Researcher: The target is a DUF6314 domain-containing protein from Bradyrhizobium.

Target sequence: MIADGPQAAVVSAWRSPGDVFACLRGEWKLLRRLDGRGWMQGTATFSDGADGNLAYHERGRVRLDAQEFKAERKYVFAARAAGFAVYFAETPLRLFHEVKLTLANGTLTGQASHLCAADLYRSRYAFLPDGRFTIEHEVSGPKKSYLLSTMFAR

Starting minibinder: MKKKKVKYKIKIRKKKNKKGKKYKIEITKPNGDKVKVEQISKNEIDEDELEEIIKLLIMFVAPEISWDKDDYYVEYEDVDDDEEEEEEE

Modeller: Every structure and binding outcome here comes from prediction, and none is measured.

Researcher: How does the binder fare with Q39→W and I45→L?

Modeller: That pair is predicted to weaken binding. On the binder's third strand, Q39 hydrogen-bonds to target Q67 and rests against target F69. Tryptophan touches both but loses the bond. In the following loop, leucine gives up the contacts binder I45 makes with those same residues, and binder I40 loses its backbone bond to target E68. The starting design remains the incumbent, the best so far.

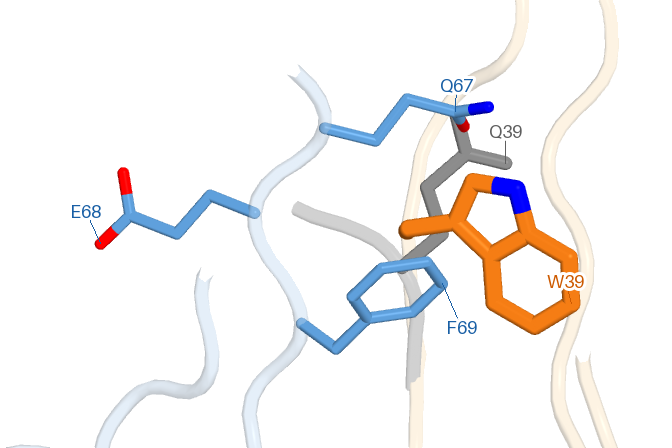
Q39→W beside target Q67, E68 and F69, with the old side chain gray, the new one orange and target residues blue. The close-ups each come from a single predicted structure, whose polar contacts are dashed; only those that persist from model to model count as bonds in the text.

Researcher: What about F60→H with W67→R?

Modeller: Predicted binding is about the same, so neither is kept. Binder F60, on the helix, lies against a largely hydrophobic target patch. Histidine retains target L34 and V62 but loses M40, L64 and L148. In the loop beyond, arginine drops the tryptophan's contact with target K144. A new salt bridge between binder E52 and target R37 may offset these losses.

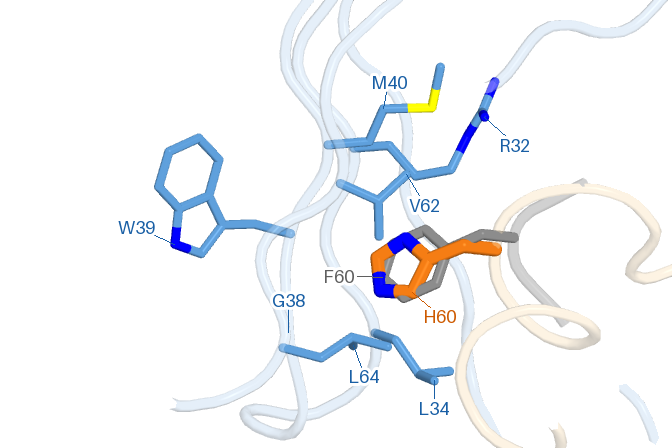
F60→H among target R32, L34, M40, V62 and L64.

Researcher: And L57→S together with W67→Q?

Modeller: This candidate is expected to hurt badly, and it has no reliable placement on the target. In the incumbent, binder L57 extends from the helix onto target V62, L64 and F69, a greasy surface that small, polar serine would cover poorly. Since binder position 67 tolerates arginine, serine is the likelier cause.

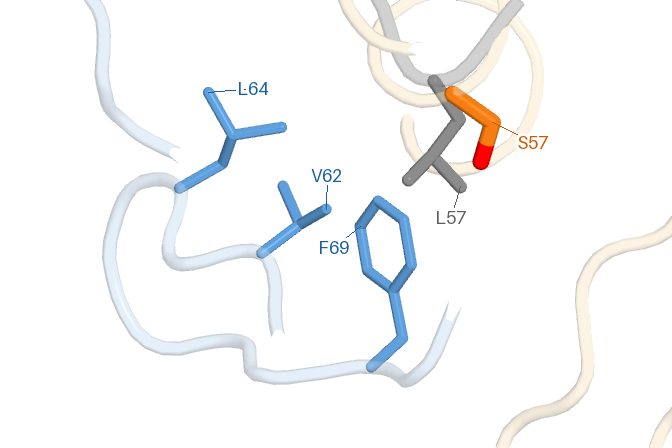
L57→S with target V62, L64 and F69.

Researcher: What happens with V61→A and I65→W?

Modeller: Predicted binding is far weaker, with no dependable bound structure. Binder V61, on the helix, only grazes target A71, E72 and R73, while binder I65 bonds to target Y121 and K144 through its loop backbone. Alanine might leave a gap, or tryptophan might displace the loop, but the contacts don't settle it.

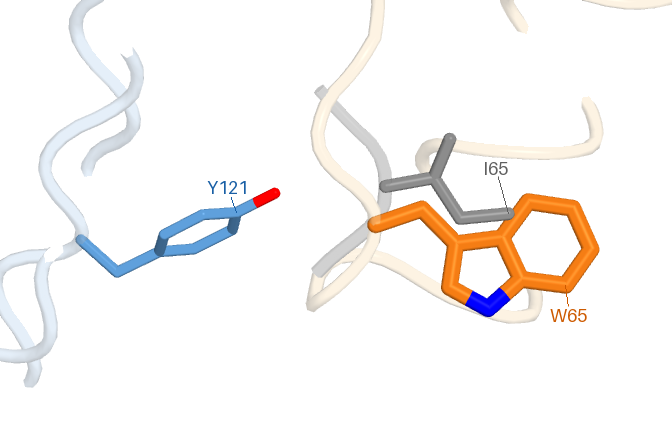
I65→W next to target Y121.

Researcher: Suppose the substitutions are D33→K and I40→L.

Modeller: They are expected to leave affinity essentially unchanged. Leucine reproduces what binder I40 does just past the third strand, lying against target R61, E68, F69 and K70 and pairing with the backbone of E68. Similar size and hydrophobicity probably explain that. Binder K33, on the strand, touches target E90 more fully than aspartate does, without evident benefit. The incumbent stays.

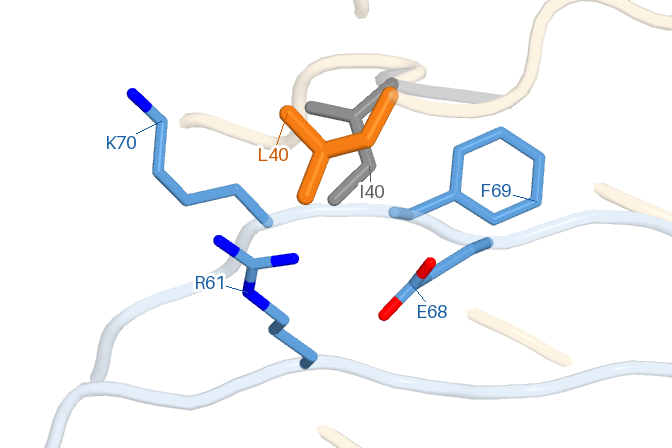
I40→L against target R61, E68, F69 and K70.

Researcher: How about I40→D and V61→E?

Modeller: Together they are predicted to impair binding severely, leaving the binder's position uncertain. Aspartate would replace the hydrophobic contact of binder I40 with a negative charge near target E68. Glutamate would bring another charge close to target A71, where valine sits. Either could be responsible.

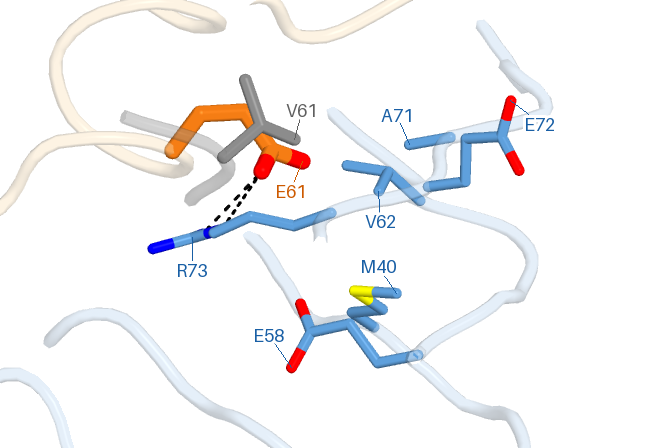
V61→E near target M40, E58, A71, E72 and R73.

Researcher: What do I40→F and M59→I give?

Modeller: A large loss in predicted affinity, and no trustworthy complex. Binder M59 reaches from the helix to target L34 and Y146, which shorter, branched isoleucine may not manage. Phenylalanine may also be too bulky for binder position 40. Both substitutions are hydrophobic, so shape seems to matter at one site at least.

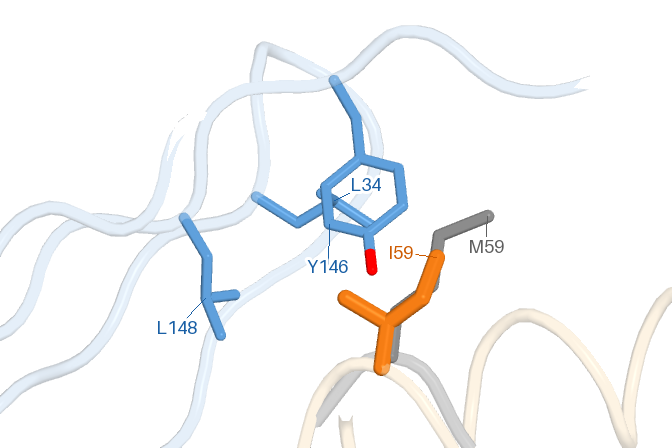
M59→I beside target L34, Y146 and L148.

Researcher: Take S41→M with E64→M.

Modeller: These loop substitutions are expected to reduce affinity sharply, and no clear binding arrangement emerges. Binder S41 hydrogen-bonds to target Q67 and to the backbone of target E68, and methionine has no hydroxyl for that job. This is a plausible cause, though replacing binder E64, which leans on target F88, may contribute.

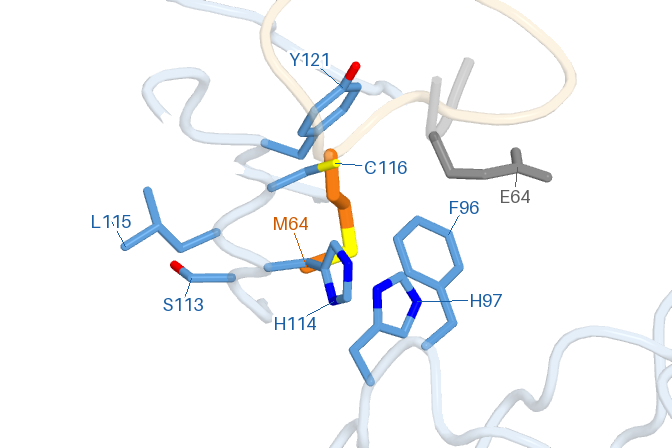
E64→M laid onto the earlier design's pose, near target F96, C116 and Y121.

Researcher: What if D33→K is paired with I40→K?

Modeller: Binding is predicted to weaken greatly, with no convincing fit. D33→K is tolerated alongside leucine at binder position 40, so the comparison points to K40. Lysine there would sit by target R61 and K70, probably exchanging a snug nonpolar contact for repulsion between positive charges.

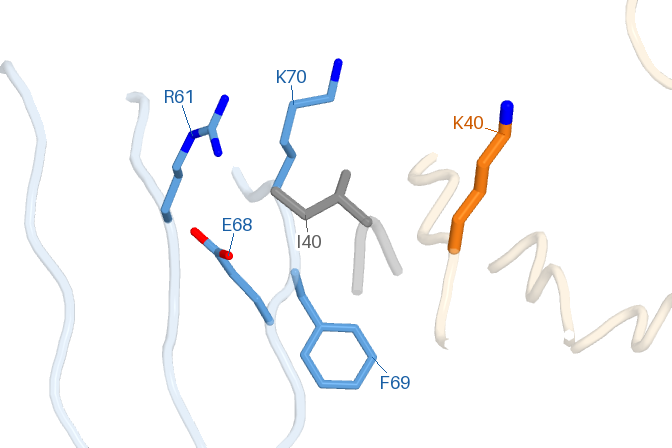
I40→K laid onto the earlier design's pose, with target R61, E68, F69 and K70.

Researcher: And the candidate with Y8→W and L57→K?

Modeller: It is expected to hurt a great deal, and where it would sit is unclear. Binder Y8, on the first strand, hydrogen-bonds to target R94, and tryptophan lacks its hydroxyl. Lysine would push a charge against target V62, L64 and F69. That fits the serine result at binder position 57, though neither substitution is isolated.

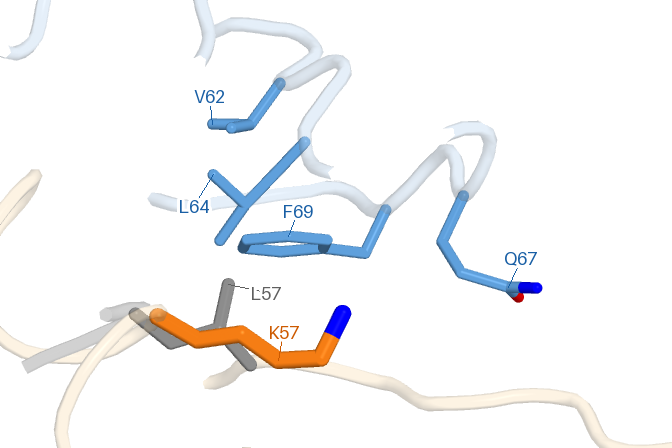
L57→K facing target V62, L64, Q67 and F69.

Researcher: How do E44→L and L57→I compare with the incumbent?

Modeller: Predicted binding hardly moves, so the starting design still stands. Isoleucine loses target V62 but holds L64 and F69, suggesting that a hydrophobic side chain of leucine's size suffices here. Binder loop residue 44 goes from brushing target Q67 to bonding with it through the backbone.

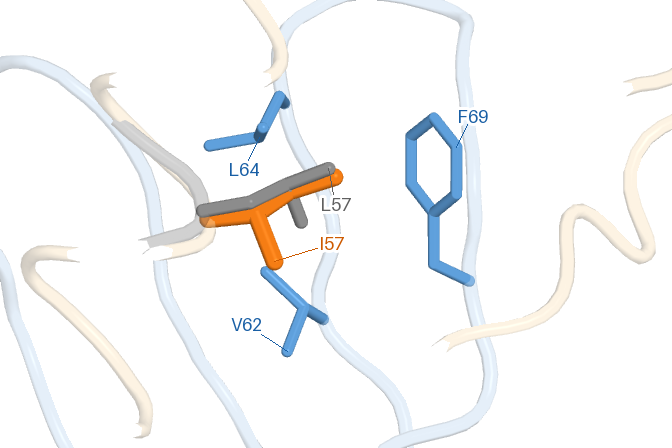
L57→I alongside target V62, L64 and F69.

Researcher: What is the outcome for K36→E and F60→I?

Modeller: They are predicted to improve binding, and this candidate becomes the incumbent. Binder I60 covers less than phenylalanine but keeps target L34, M40 and V62, plus the backbone bond to target R32. Binder strand residue 36 only skims target K70, A71 and E72, before and after. Elsewhere, binder V61 settles against target A71, binder P63 meets target R73, and binder N31 bonds to target E90. A smaller side chain may let the helix seat better, or glutamate may suit nearby target K70. The credit can't be divided.

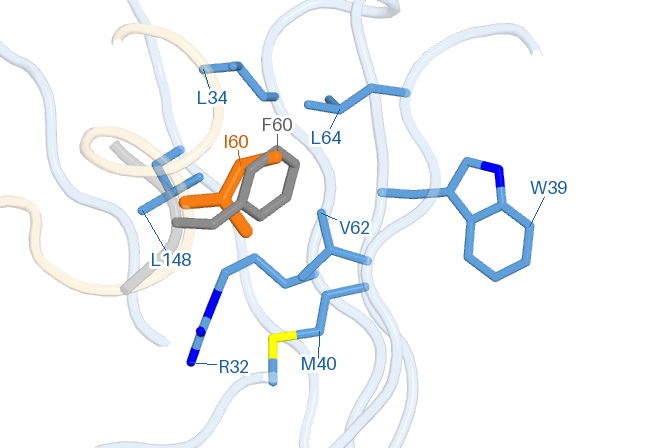
F60→I amid target R32, L34, M40, V62 and L64.

Researcher: From there, what about Q39→K and M59→D?

Modeller: Predicted binding is much weaker, with no credible docked arrangement, so both are dropped. Aspartate would put a charge against target L34 and Y146 in place of methionine's long nonpolar chain, and it is also a poor helix former. Lysine may additionally disrupt the bond from binder Q39 to target Q67.

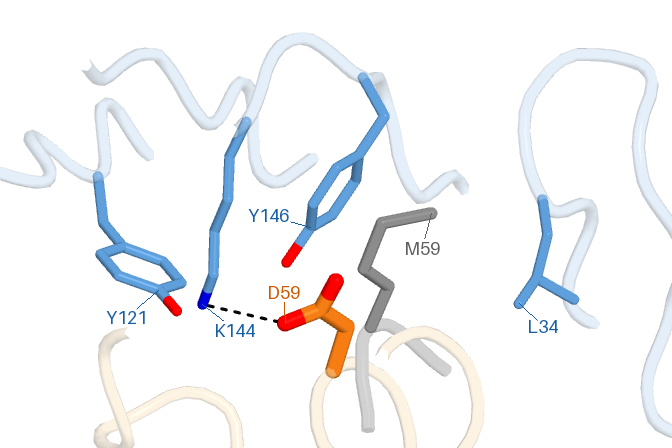
M59→D near target L34, Y121, K144 and Y146.

Researcher: And K34→L with V37→I?

Modeller: This pair on the third strand is expected to enhance affinity, and both are carried forward. Binder residue 34 makes no lasting target contact in either form. Binder I37 keeps valine's contact with target F69 but loses A71. Nearby, binder E36 gains a backbone bond to target E72, and binder V35 meets target R73 as binder V61 and P63 lose contacts with it. Longer pairing between the two proteins' strands may explain the gain.

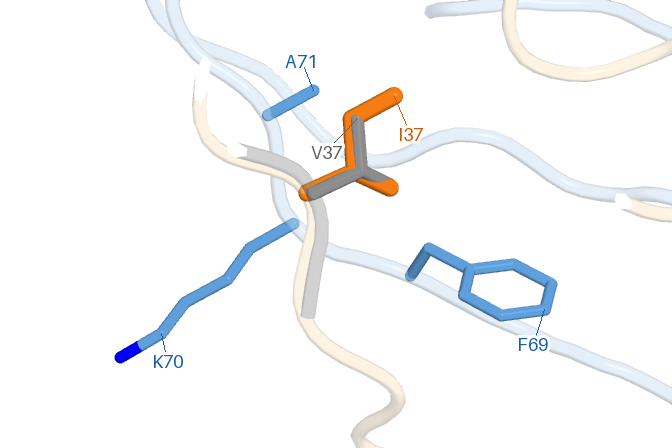
V37→I beside target F69, K70 and A71.

Researcher: What follows from E38→F and E44→D?

Modeller: They are predicted to impair binding heavily, so the incumbent holds. Binder E38 makes both a backbone bond and a salt bridge with target K70. Phenylalanine loses these and lies against target A71 instead. Backbone bonds from binder E36 to target E72 and binder N31 to target T91 also vanish, as does binder I37's contact with target F69. Binder residue 44 loses only a faint touch on target Q67, so disruption of the strand by phenylalanine seems the likelier cause.

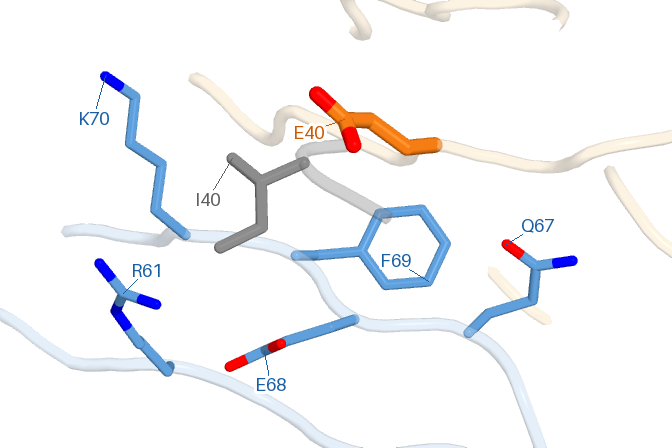
I40→E laid onto the earlier design's pose, with target R61, Q67, E68, F69 and K70.

Researcher: On that same incumbent, consider I40→E with L57→N, which comes just before the E38→F candidate.

Modeller: It is expected to reduce affinity drastically, with no settled position on the target, and is not kept. Glutamate would put a charge by target E68, while asparagine would face nonpolar target V62, L64 and F69. Both probably spoil hydrophobic contacts, as earlier polar substitutions at these sites suggest.

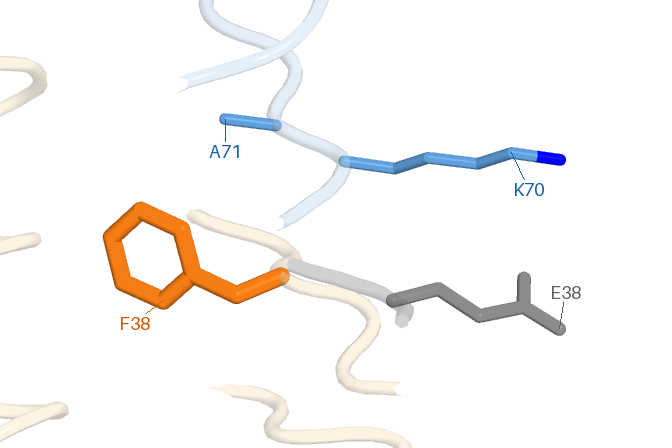
E38→F by target K70 and A71, with the old binder laid onto the new pose.

Researcher: How does it fare with K29→R and V61→L?

Modeller: These are predicted to strengthen binding, and both are kept. Binder K29, on the second strand, sits near the like charges of target R73 and R94. Arginine is also positive, but bonds to the backbone of target K74 and rests on target F88 and E90. Binder L61 retains target A71, reaches target M40 and makes a backbone bond to target R73. Binder D33 gains a salt bridge with target K74, while binder E64 loses one with target R73. Longer reach at either substituted position could account for the gain.

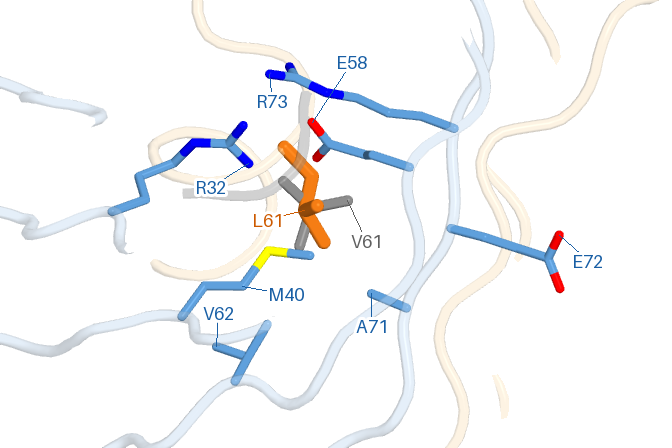
V61→L among target M40, V62, A71, E72 and R73.

Researcher: Which design is best overall?

Modeller: The one carrying K29→R, K34→L, K36→E, V37→I, F60→I and V61→L, whose predicted binding is far stronger than the starting design's.

Final sequence: MKKKKVKYKIKIRKKKNKKGKKYKIEITRPNGDLVEIEQISKNEIDEDELEEIIKLLIMILAPEISWDKDDYYVEYEDVDDDEEEEEEE

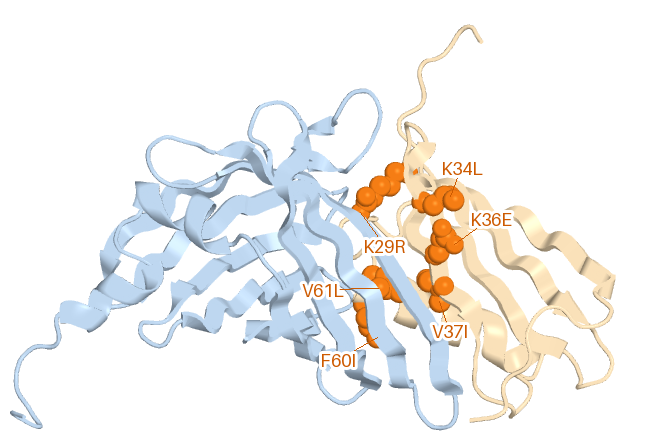
The final complex, with the target pale blue, the binder pale orange and side chains that differ from the start as orange spheres.

Researcher: What does this target want from a binder?

Modeller: The predictions favor a strand and adjoining loop that pair with the backbone of target E68, K70 and E72, here through binder E36, E38, I40 and S41. Binder Q39 and S41 supply polar groups for target Q67, while binder I37 and I45 cover target F69. Binder position 40 suits isoleucine or leucine.

They also favor a hydrophobic helix face over target L34, M40, V62, L64 and F69. On the binder, that means leucine or isoleucine at 57, methionine at 59, isoleucine at 60, where a ring appears unnecessary, and leucine at 61. Binder R29 extends the interface over target K74, F88 and E90.

Because substitutions come in pairs, most single-position preferences are inferences. The clearest thing to avoid is lysine at binder position 40. The predictions also disfavor candidates with acids at binder positions 40, 59 or 61, polar side chains at 57, or bulky replacements along the paired stretch from 38 to 41.